# Substitutions at the interface of an antibody Fv with bacterial thioredoxin

The target was a bacterial thioredoxin: MLDNGNFDQEILEKKNVALITFTADWCRPCLLQKPVIKNLAERYANRAVIESIDVDSHEELANRYGARTLPTTVLFAQGEIIETLAGYQSEEFLISYLDMILAEVAKAAQDS

The starting Fv, numbered sequentially along its heavy (HC) and light (LC) chains, was: VH: EVQLQESGTELVKPGASVKISCKASGYLFGLSPIHWVKQRPEQGLEWIGYIHPFNGRTKYNEKFKVKATLTADQSSSTAYMQLNSLTSEDSAVYFCKRIKRGPVRKDYWGQGTTLTVSS VL: DIELTQSPSSLSASLGGKVTITCKASQDIDKDLGWYQHKPGKGPRLLIHYASELQPGIPSRFRGSGSGRDYSFSISNLEGGDIATYYCLQYFDGETFGGGTKLEIK

Co-folded model of the target and the binder:
Amino acid sequence: MLDNGNFDQEILEKKNVALITFTADWCRPCLLQKPVIKNLAERYANRAVIESIDVDSHEELANRYGARTLPTTVLFAQGEIIETLAGYQSEEFLISYLDMILAEVAKAAQDS
Amino acid sequence: EVQLQESGTELVKPGASVKISCKASGYLFGLSPIHWVKQRPEQGLEWIGYIHPFNGRTKYNEKFKVKATLTADQSSSTAYMQLNSLTSEDSAVYFCKRIKRGPVRKDYWGQGTTLTVSS
Amino acid sequence: DIELTQSPSSLSASLGGKVTITCKASQDIDKDLGWYQHKPGKGPRLLIHYASELQPGIPSRFRGSGSGRDYSFSISNLEGGDIATYYCLQYFDGETFGGGTKLEIK
């Protein structure tokens, strides 16, 4: 579970492939995004870090990663931001993007 | 370490085309866009555009949309910029760059390619 | 394309002094703005990102501020090493450099 204290270690230092969605309870499009993120967390267990972060209780993280509109989904790999996606994103699109990132990371590990 | 190595200095005639290369290493080339920047002493710095190597997606500064074509080859980790219908106004130093995005933004620049368009 | 109007185009100031450079965007860019130093023979150097966040290793005499469309950059306690051309850059949608400000120290 990610919070202000462990985010950098889990995402940047360990270089996990991650999909992080910034949300708020007052954000109506975020209600549509929540079940997608839950399904992705199950699908990618042990392969990627998939979490939602509430911007009202994690203000520092929201500011640091530019979650200025909601929902915002940020994709990470190799200790850096790969993509920032504004607004609702379909499950099929996010699966496709995650699979592509995971494939590129696997290819880089093989070539090293 | 991230490195961007550009092709060398080019001397070309007006009306010709040129293709400048930018070979990248030290990061996941396919997942990070390569940006191109034009530098002239009197006109300063101008952003040309970027390319995402994994799918060829591009975005261009409108001023360069006809002048420049950005491509990438993932197998060689090399981005390319082709400049067409060259004139003396295209004489400049051209940089490729990539941006490591995160809580601290970090830019990595190529060494620059000097293009001289001369009859 | 988002336009950036950077002012002034040139400055002359004394050692130990202070200068201020402004950058106005054609639309709200939500602090997606950086300040770069560019010296002859070297690539551009990022000093400040997100309008006000200092890069690691950059002295606190460099400062950025602003929001919306209006952004400001200042250098205090000017040193000879600050002779350069300075640029703002928006990265809200694509990129746009400001026109640049040549700084001379006399």

All structures and outcomes here were computed, and no affinity was measured.

## CDR-H1, CDR-H3 and CDR-L1

The first variant was HC L28S/LC D30G. HC L28 in CDR-H1 lay against the target's Q78, and LC D30 in CDR-L1 formed a salt bridge with the target's R68 (residues without a chain prefix are the target's throughout). Predicted affinity was flat, and the starting design remained the incumbent. The serine hydrogen-bonded to Q78, and LC F92 met R68 as the glycine withdrew, which may have offset the lost bridge.

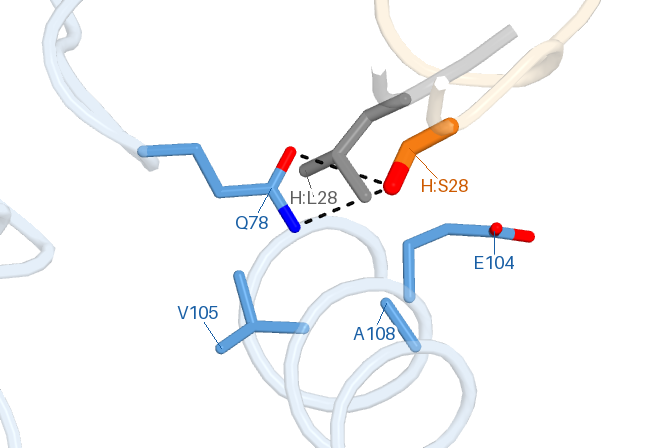
HC L28S near Q78 and E104, with the old side chain gray, the new one orange and target residues blue. These views use one predicted model apiece and draw its polar contacts as dashes; the text goes by what most predictions agree on, which may be fewer bonds.

In HC L31G/LC D30F, the same aspartate was replaced along with a leucine that bridged strand residue I82 and helix residues M100, I101 and E104. Introduced into this binder, the pair was a large predicted setback. The glycine only grazed I81 and I82. New contacts elsewhere, including the phenylalanine's with R68, apparently could not make up for an emptied hydrophobic site.

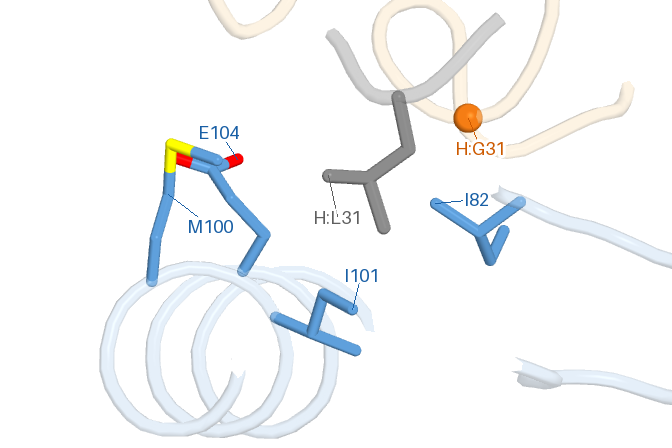
HC L31G beside I82, M100, I101 and E104.

HC G102S/LC D32G changed a CDR-H3 glycine that skimmed I81 and a second aspartate paired with R68. It was expected to weaken the complex. The serine rested on E80 and I81, but LC G32 lost R68, and HC R101 lost its hydrogen bonds to the backbone of I81 and I82. Either loss could have been responsible.

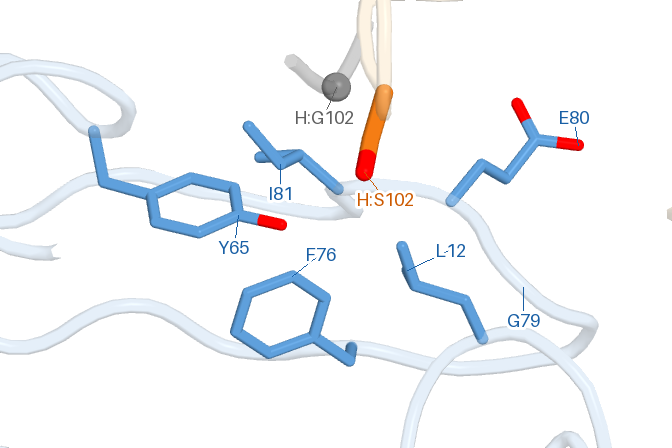
HC G102S near Y65, E80 and I81.

LC D30I/D32E altered both aspartates that paired with R68. The variant was affinity-neutral in the prediction and was not kept. The isoleucine lay against the arginine while the glutamate retained a salt bridge, suggesting that one acidic partner sufficed.

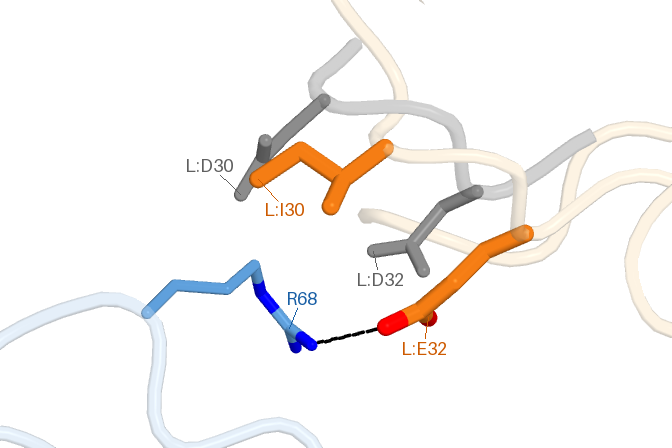
LC D30I/D32E around R68.

## The heavy-chain loops along the E80–E83 strand

HC L31G/R101V removed the bridging leucine and a CDR-H3 arginine that packed against I81 and hydrogen-bonded to the backbone of I81 and I82. Modelled binding was severely impaired. The valine touched Y65 and I81 without those bonds, and the binder shifted on the target. The leucine's loss, shared with an earlier variant, may have accounted for much of the damage.

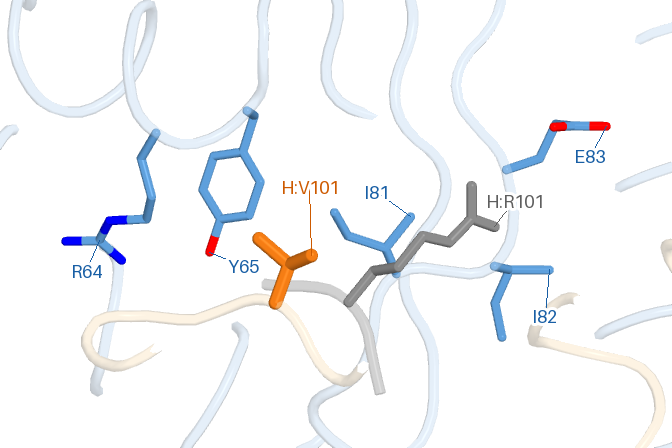
HC R101V near Y65, I81 and I82.

HC L28F/G102R enlarged the leucine beside Q78 and the glycine beside I81. Predicted affinity fell sharply. No reliable binding pose emerged, so crowding by the larger side chains was only a possible explanation.

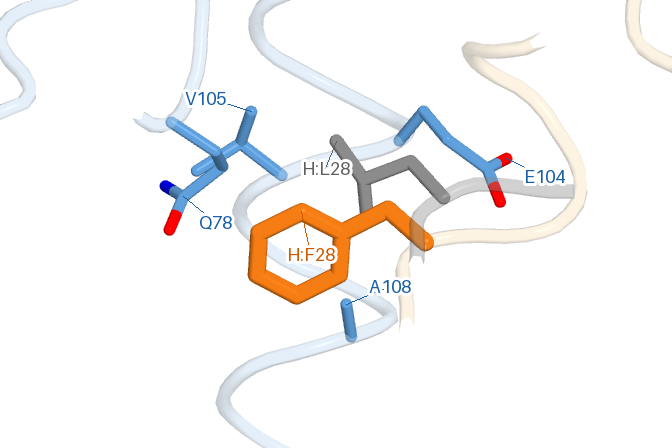
HC L28F near Q78, E104, V105 and A108.

HC R98Y/LC D32S replaced the residues that formed salt bridges with E80 and R68, respectively. Together they were a major setback for computed binding. The tyrosine hydrogen-bonded to E80, while the serine made no lasting contact. Neutral hydroxyl groups were probably poor substitutes for two complementary charges.

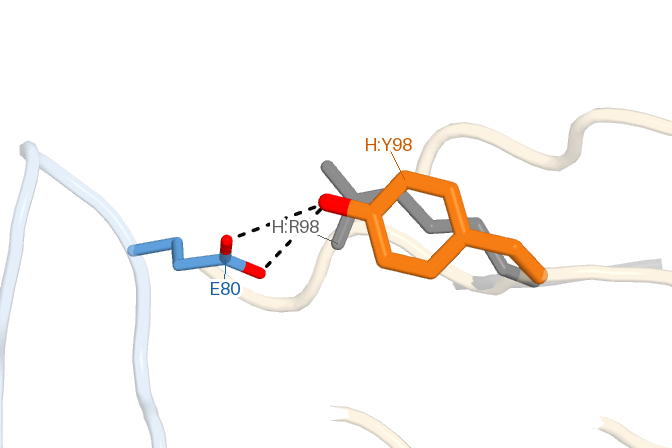
HC R98Y facing E80.

HC F54L/K100P changed a CDR-H2 phenylalanine resting on M100 and a CDR-H3 lysine resting on E80. It was expected to weaken the complex greatly. The binder could not be placed with confidence. Proline removes the charge and restricts the backbone, which may have disturbed CDR-H3, but the substitutions were not tested separately.

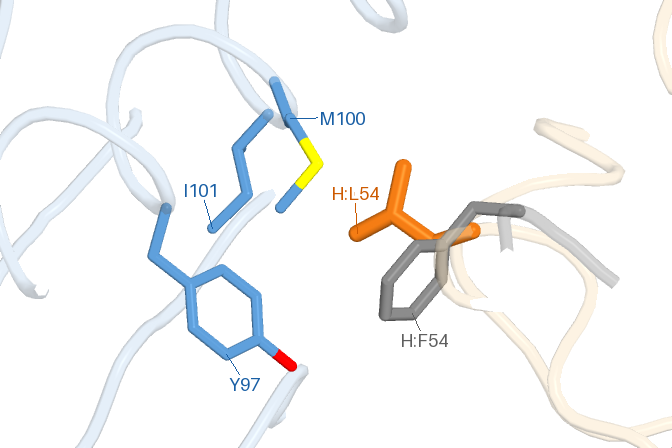
HC F54L near Y97, M100 and I101.

HC L28T/G30A replaced the leucine on Q78 and a nearby glycine with no persistent target contact. The variant was predicted to enhance affinity and became the incumbent. The threonine hydrogen-bonded to Q78, and the alanine's methyl group reached E104. Serine had made a similar bond in a neutral variant, so the added packing may have mattered, although neither substitution was isolated.

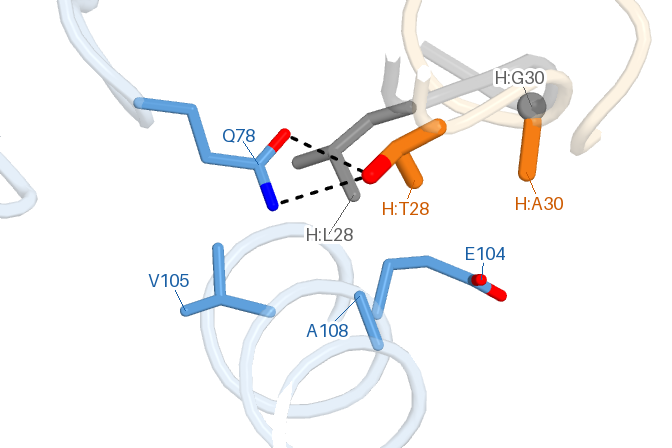
HC L28T/G30A beside Q78 and E104.

HC L31V/F54S/R57M altered the bridging leucine, the phenylalanine now touching M100 and E104, and a CDR-H2 arginine paired with E83. Predicted binding was heavily impaired. The pose was uncertain, but shrinking two hydrophobic side chains while removing a charge plausibly left too little to anchor this side.

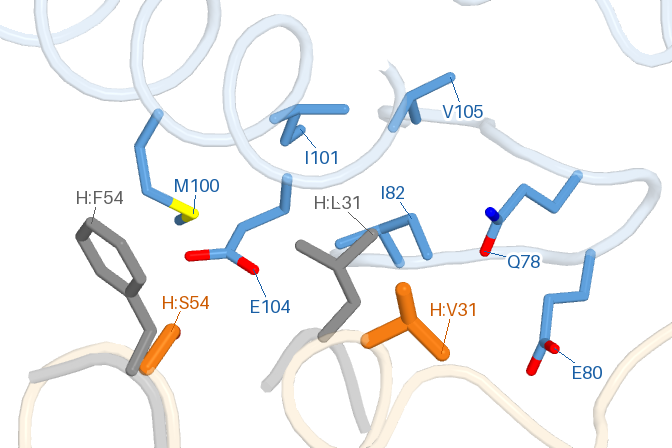
HC L31V/F54S, laid onto the incumbent's pose, near I82, M100, I101 and E104.

HC T28S/R101G shortened the threonine bonded to Q78 and the arginine bonded to the strand backbone. Computed affinity dropped steeply. The serine kept its hydrogen bond, whereas the glycine only brushed G79, E80 and I81, and HC P103 lost Y65. Glycine can form backbone bonds, so lost packing and added flexibility were the likelier causes.

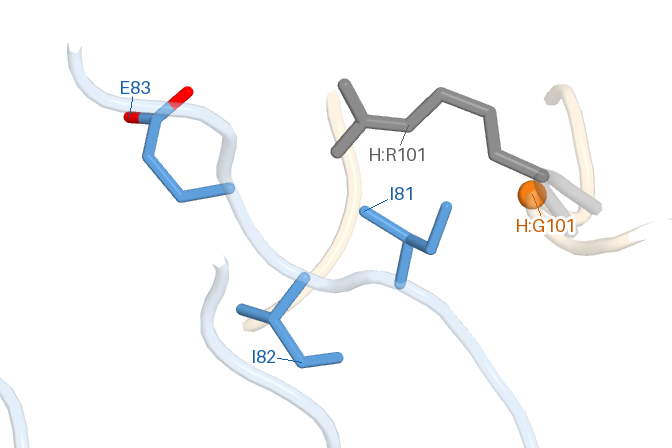
HC R101G beside I81, I82 and E83.

## The CDR-H3 tip and CDR-H2

HC G102S/P103R changed the glycine near I81 and a proline lying against the helical residues L12, R64 and Y65. Introduced into the incumbent, the pair was a predicted improvement and was carried forward. The serine packed against L12 and made a hydrogen bond with Y65 involving the backbone. The arginine formed a salt bridge with D8, despite approaching the like-charged R64. Serine had sat differently in the earlier variant that kept the proline, suggesting that its contribution depended on context.

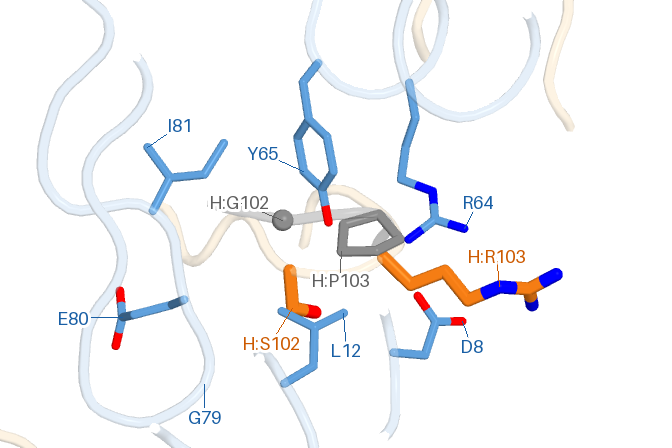
HC G102S/P103R near D8, L12, R64 and Y65.

HC H52L/F54I/R101I replaced a CDR-H2 histidine in marginal contact with I82, E83 and Y97, the phenylalanine on M100, and the arginine on I81. It was expected to strengthen the complex and became the incumbent. HC L52 packed against E83, and HC I54 spanned M100, I101 and E104, while HC L31 gave up M100. HC I101 touched Y65 and I81 and kept the backbone bond to I81. Aliphatic side chains seemed to fit these surfaces well, although the credit could not be divided.

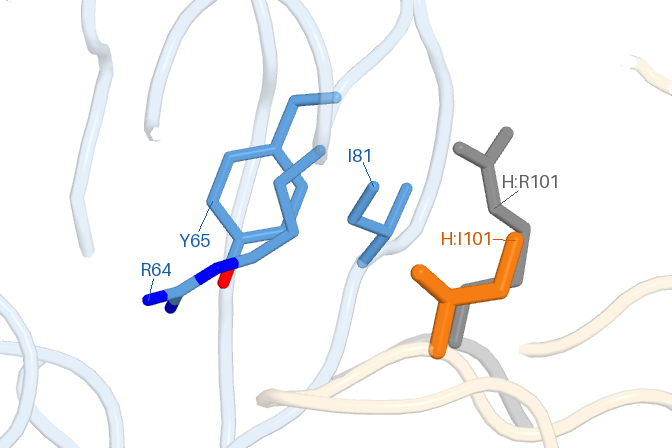
HC R101I near R64, Y65 and I81.

HC A30S/K100D/LC F92L altered the alanine on E104, the lysine on E80 and a CDR-L3 phenylalanine on R68. The variant was strongly affinity-reducing in the prediction. The serine kept E104, but the leucine scarcely reached R68, and the aspartate put a negative charge beside E80. Repulsion may have displaced CDR-H3, since HC I101 lost both Y65 and its backbone bond to I81.

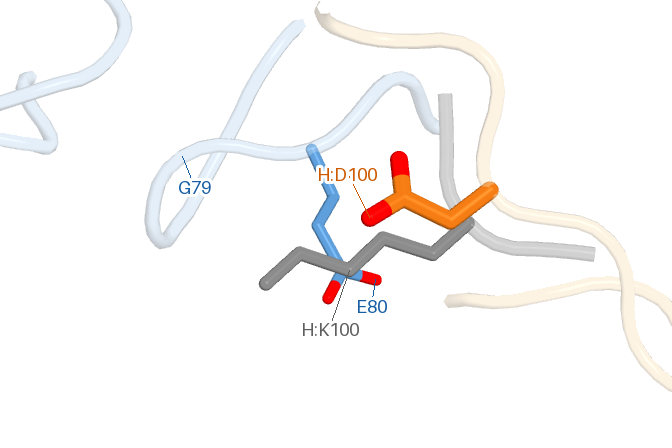
HC K100D beside G79 and E80.

HC L31Y/L52G/R98M replaced the leucine on I82, I101 and E104, the leucine on E83, and the arginine paired with E80. Modelled binding was greatly impaired. With no dependable pose, the effects of added bulk, lost packing and lost charge could not be distinguished.

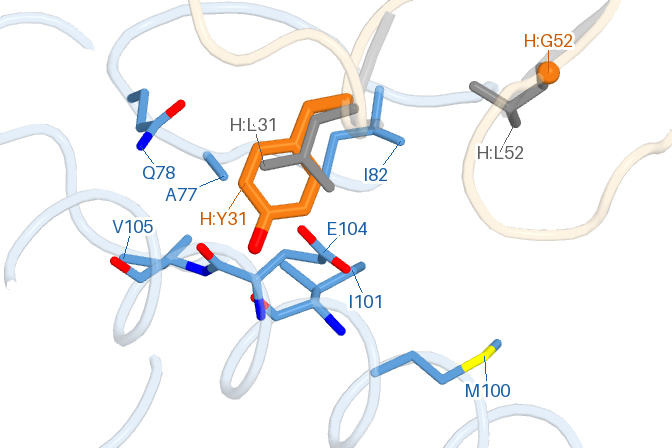
HC L31Y/L52G, laid onto the incumbent's pose, near I82, M100, I101 and E104.

HC S102F/LC D30T changed the serine contacting L12 and Y65 and an aspartate that by then hardly reached R68. Predicted affinity went far down. The threonine was equally marginal. The phenylalanine kept L12 but not the bond to Y65, and HC I101 lost Y65 and I81. The ring probably pushed the loop off the strand, outweighing a new salt bridge from HC R103 to E13.

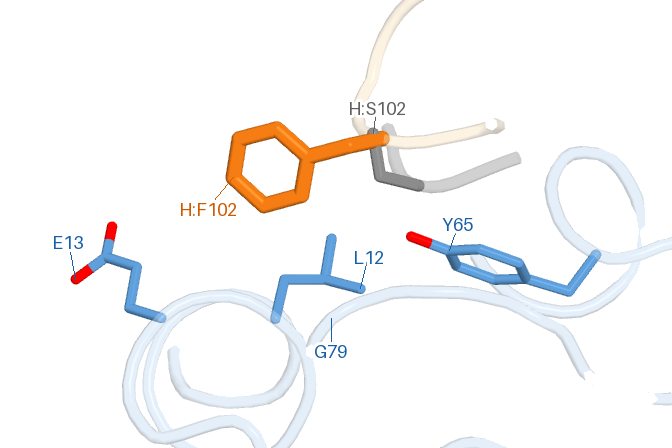
HC S102F near L12, E13 and Y65.

## CDR-H1 between strand and helix

HC L31Y/S32N enlarged the leucine on I82, I101 and E104 and a neighbouring serine that grazed E80. The pair was a severe setback for predicted binding. As before with tyrosine here, no convincing pose was found, consistent with a site too tight for the ring.

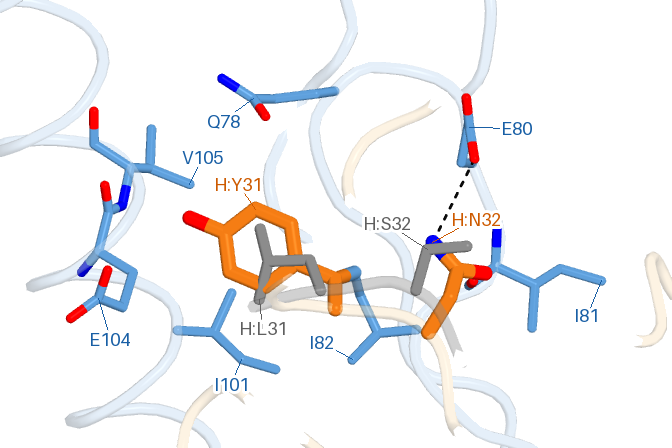
HC L31Y/S32N near E80, I82, I101 and E104.

HC L31K/S32H/LC F92L changed the same two residues and the phenylalanine on R68. It was expected to weaken the complex substantially. The placement was again unresolved. Burying a lysine among isoleucines would be costly, although the other substitutions may have contributed.

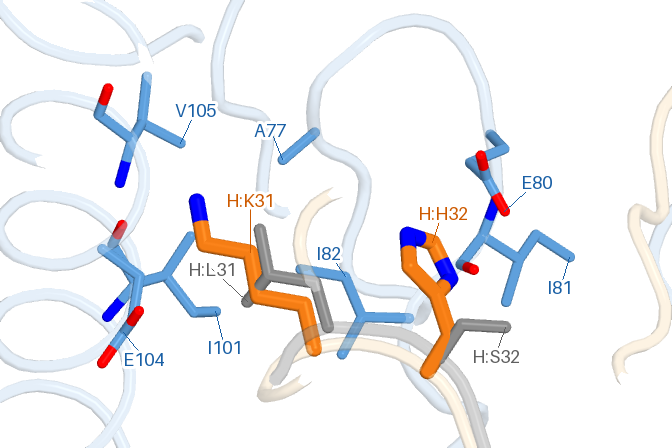
HC L31K/S32H, laid onto the incumbent's pose, near E80, I82, I101 and E104.

## The interface as a whole

The best design carried HC L28T/G30A/H52L/F54I/R101I/G102S/P103R with the original light chain. It had a confidently modelled interface and was predicted to bind far better than the starting Fv.

Its sequences were: VH: EVQLQESGTELVKPGASVKISCKASGYTFALSPIHWVKQRPEQGLEWIGYILPINGRTKYNEKFKVKATLTADQSSSTAYMQLNSLTSEDSAVYFCKRIKISRVRKDYWGQGTTLTVSS VL: DIELTQSPSSLSASLGGKVTITCKASQDIDKDLGWYQHKPGKGPRLLIHYASELQPGIPSRFRGSGSGRDYSFSISNLEGGDIATYYCLQYFDGETFGGGTKLEIK

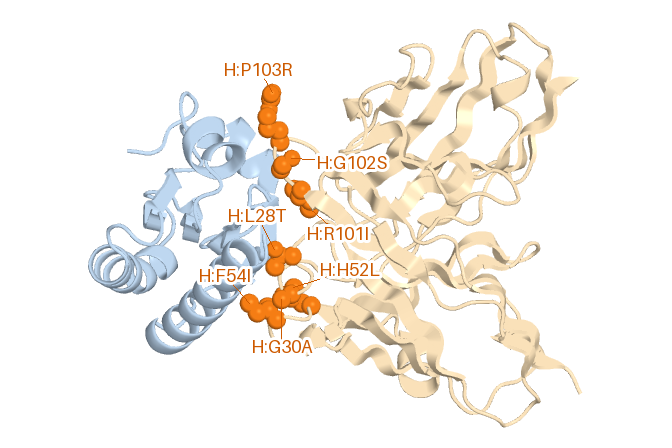
The final complex, with the target pale blue, the binder pale orange and side chains that differ from the start as orange spheres.

The predictions favored medium-sized aliphatic side chains on the surface formed by I82, M100, I101 and E104: leucine at HC 31 and isoleucine at HC 54, flanked by alanine at HC 30 and leucine at HC 52. Every variant that replaced HC L31 fared far worse, though each carried other substitutions. A small hydroxyl side chain at HC 28 suited Q78.

In CDR-H3, they favored a backbone hydrogen bond from HC 101 to I81, supported by a side chain such as isoleucine, with serine at HC 102 next to arginine at HC 103. Complementary charges completed the interface: HC R103 with D8, HC R98 and HC K100 at E80, HC R57 with E83, and an acid at LC 32 with R68, against which LC F92 also packed. LC 30 appeared more tolerant.

With the caveat that all substitutions were tested in combination, the predictions argued against shrinking, enlarging or charging HC 31, placing glycine at HC 101 or bulk at HC 102, putting an acid or proline at HC 100, and neutralizing HC 98 or LC 32.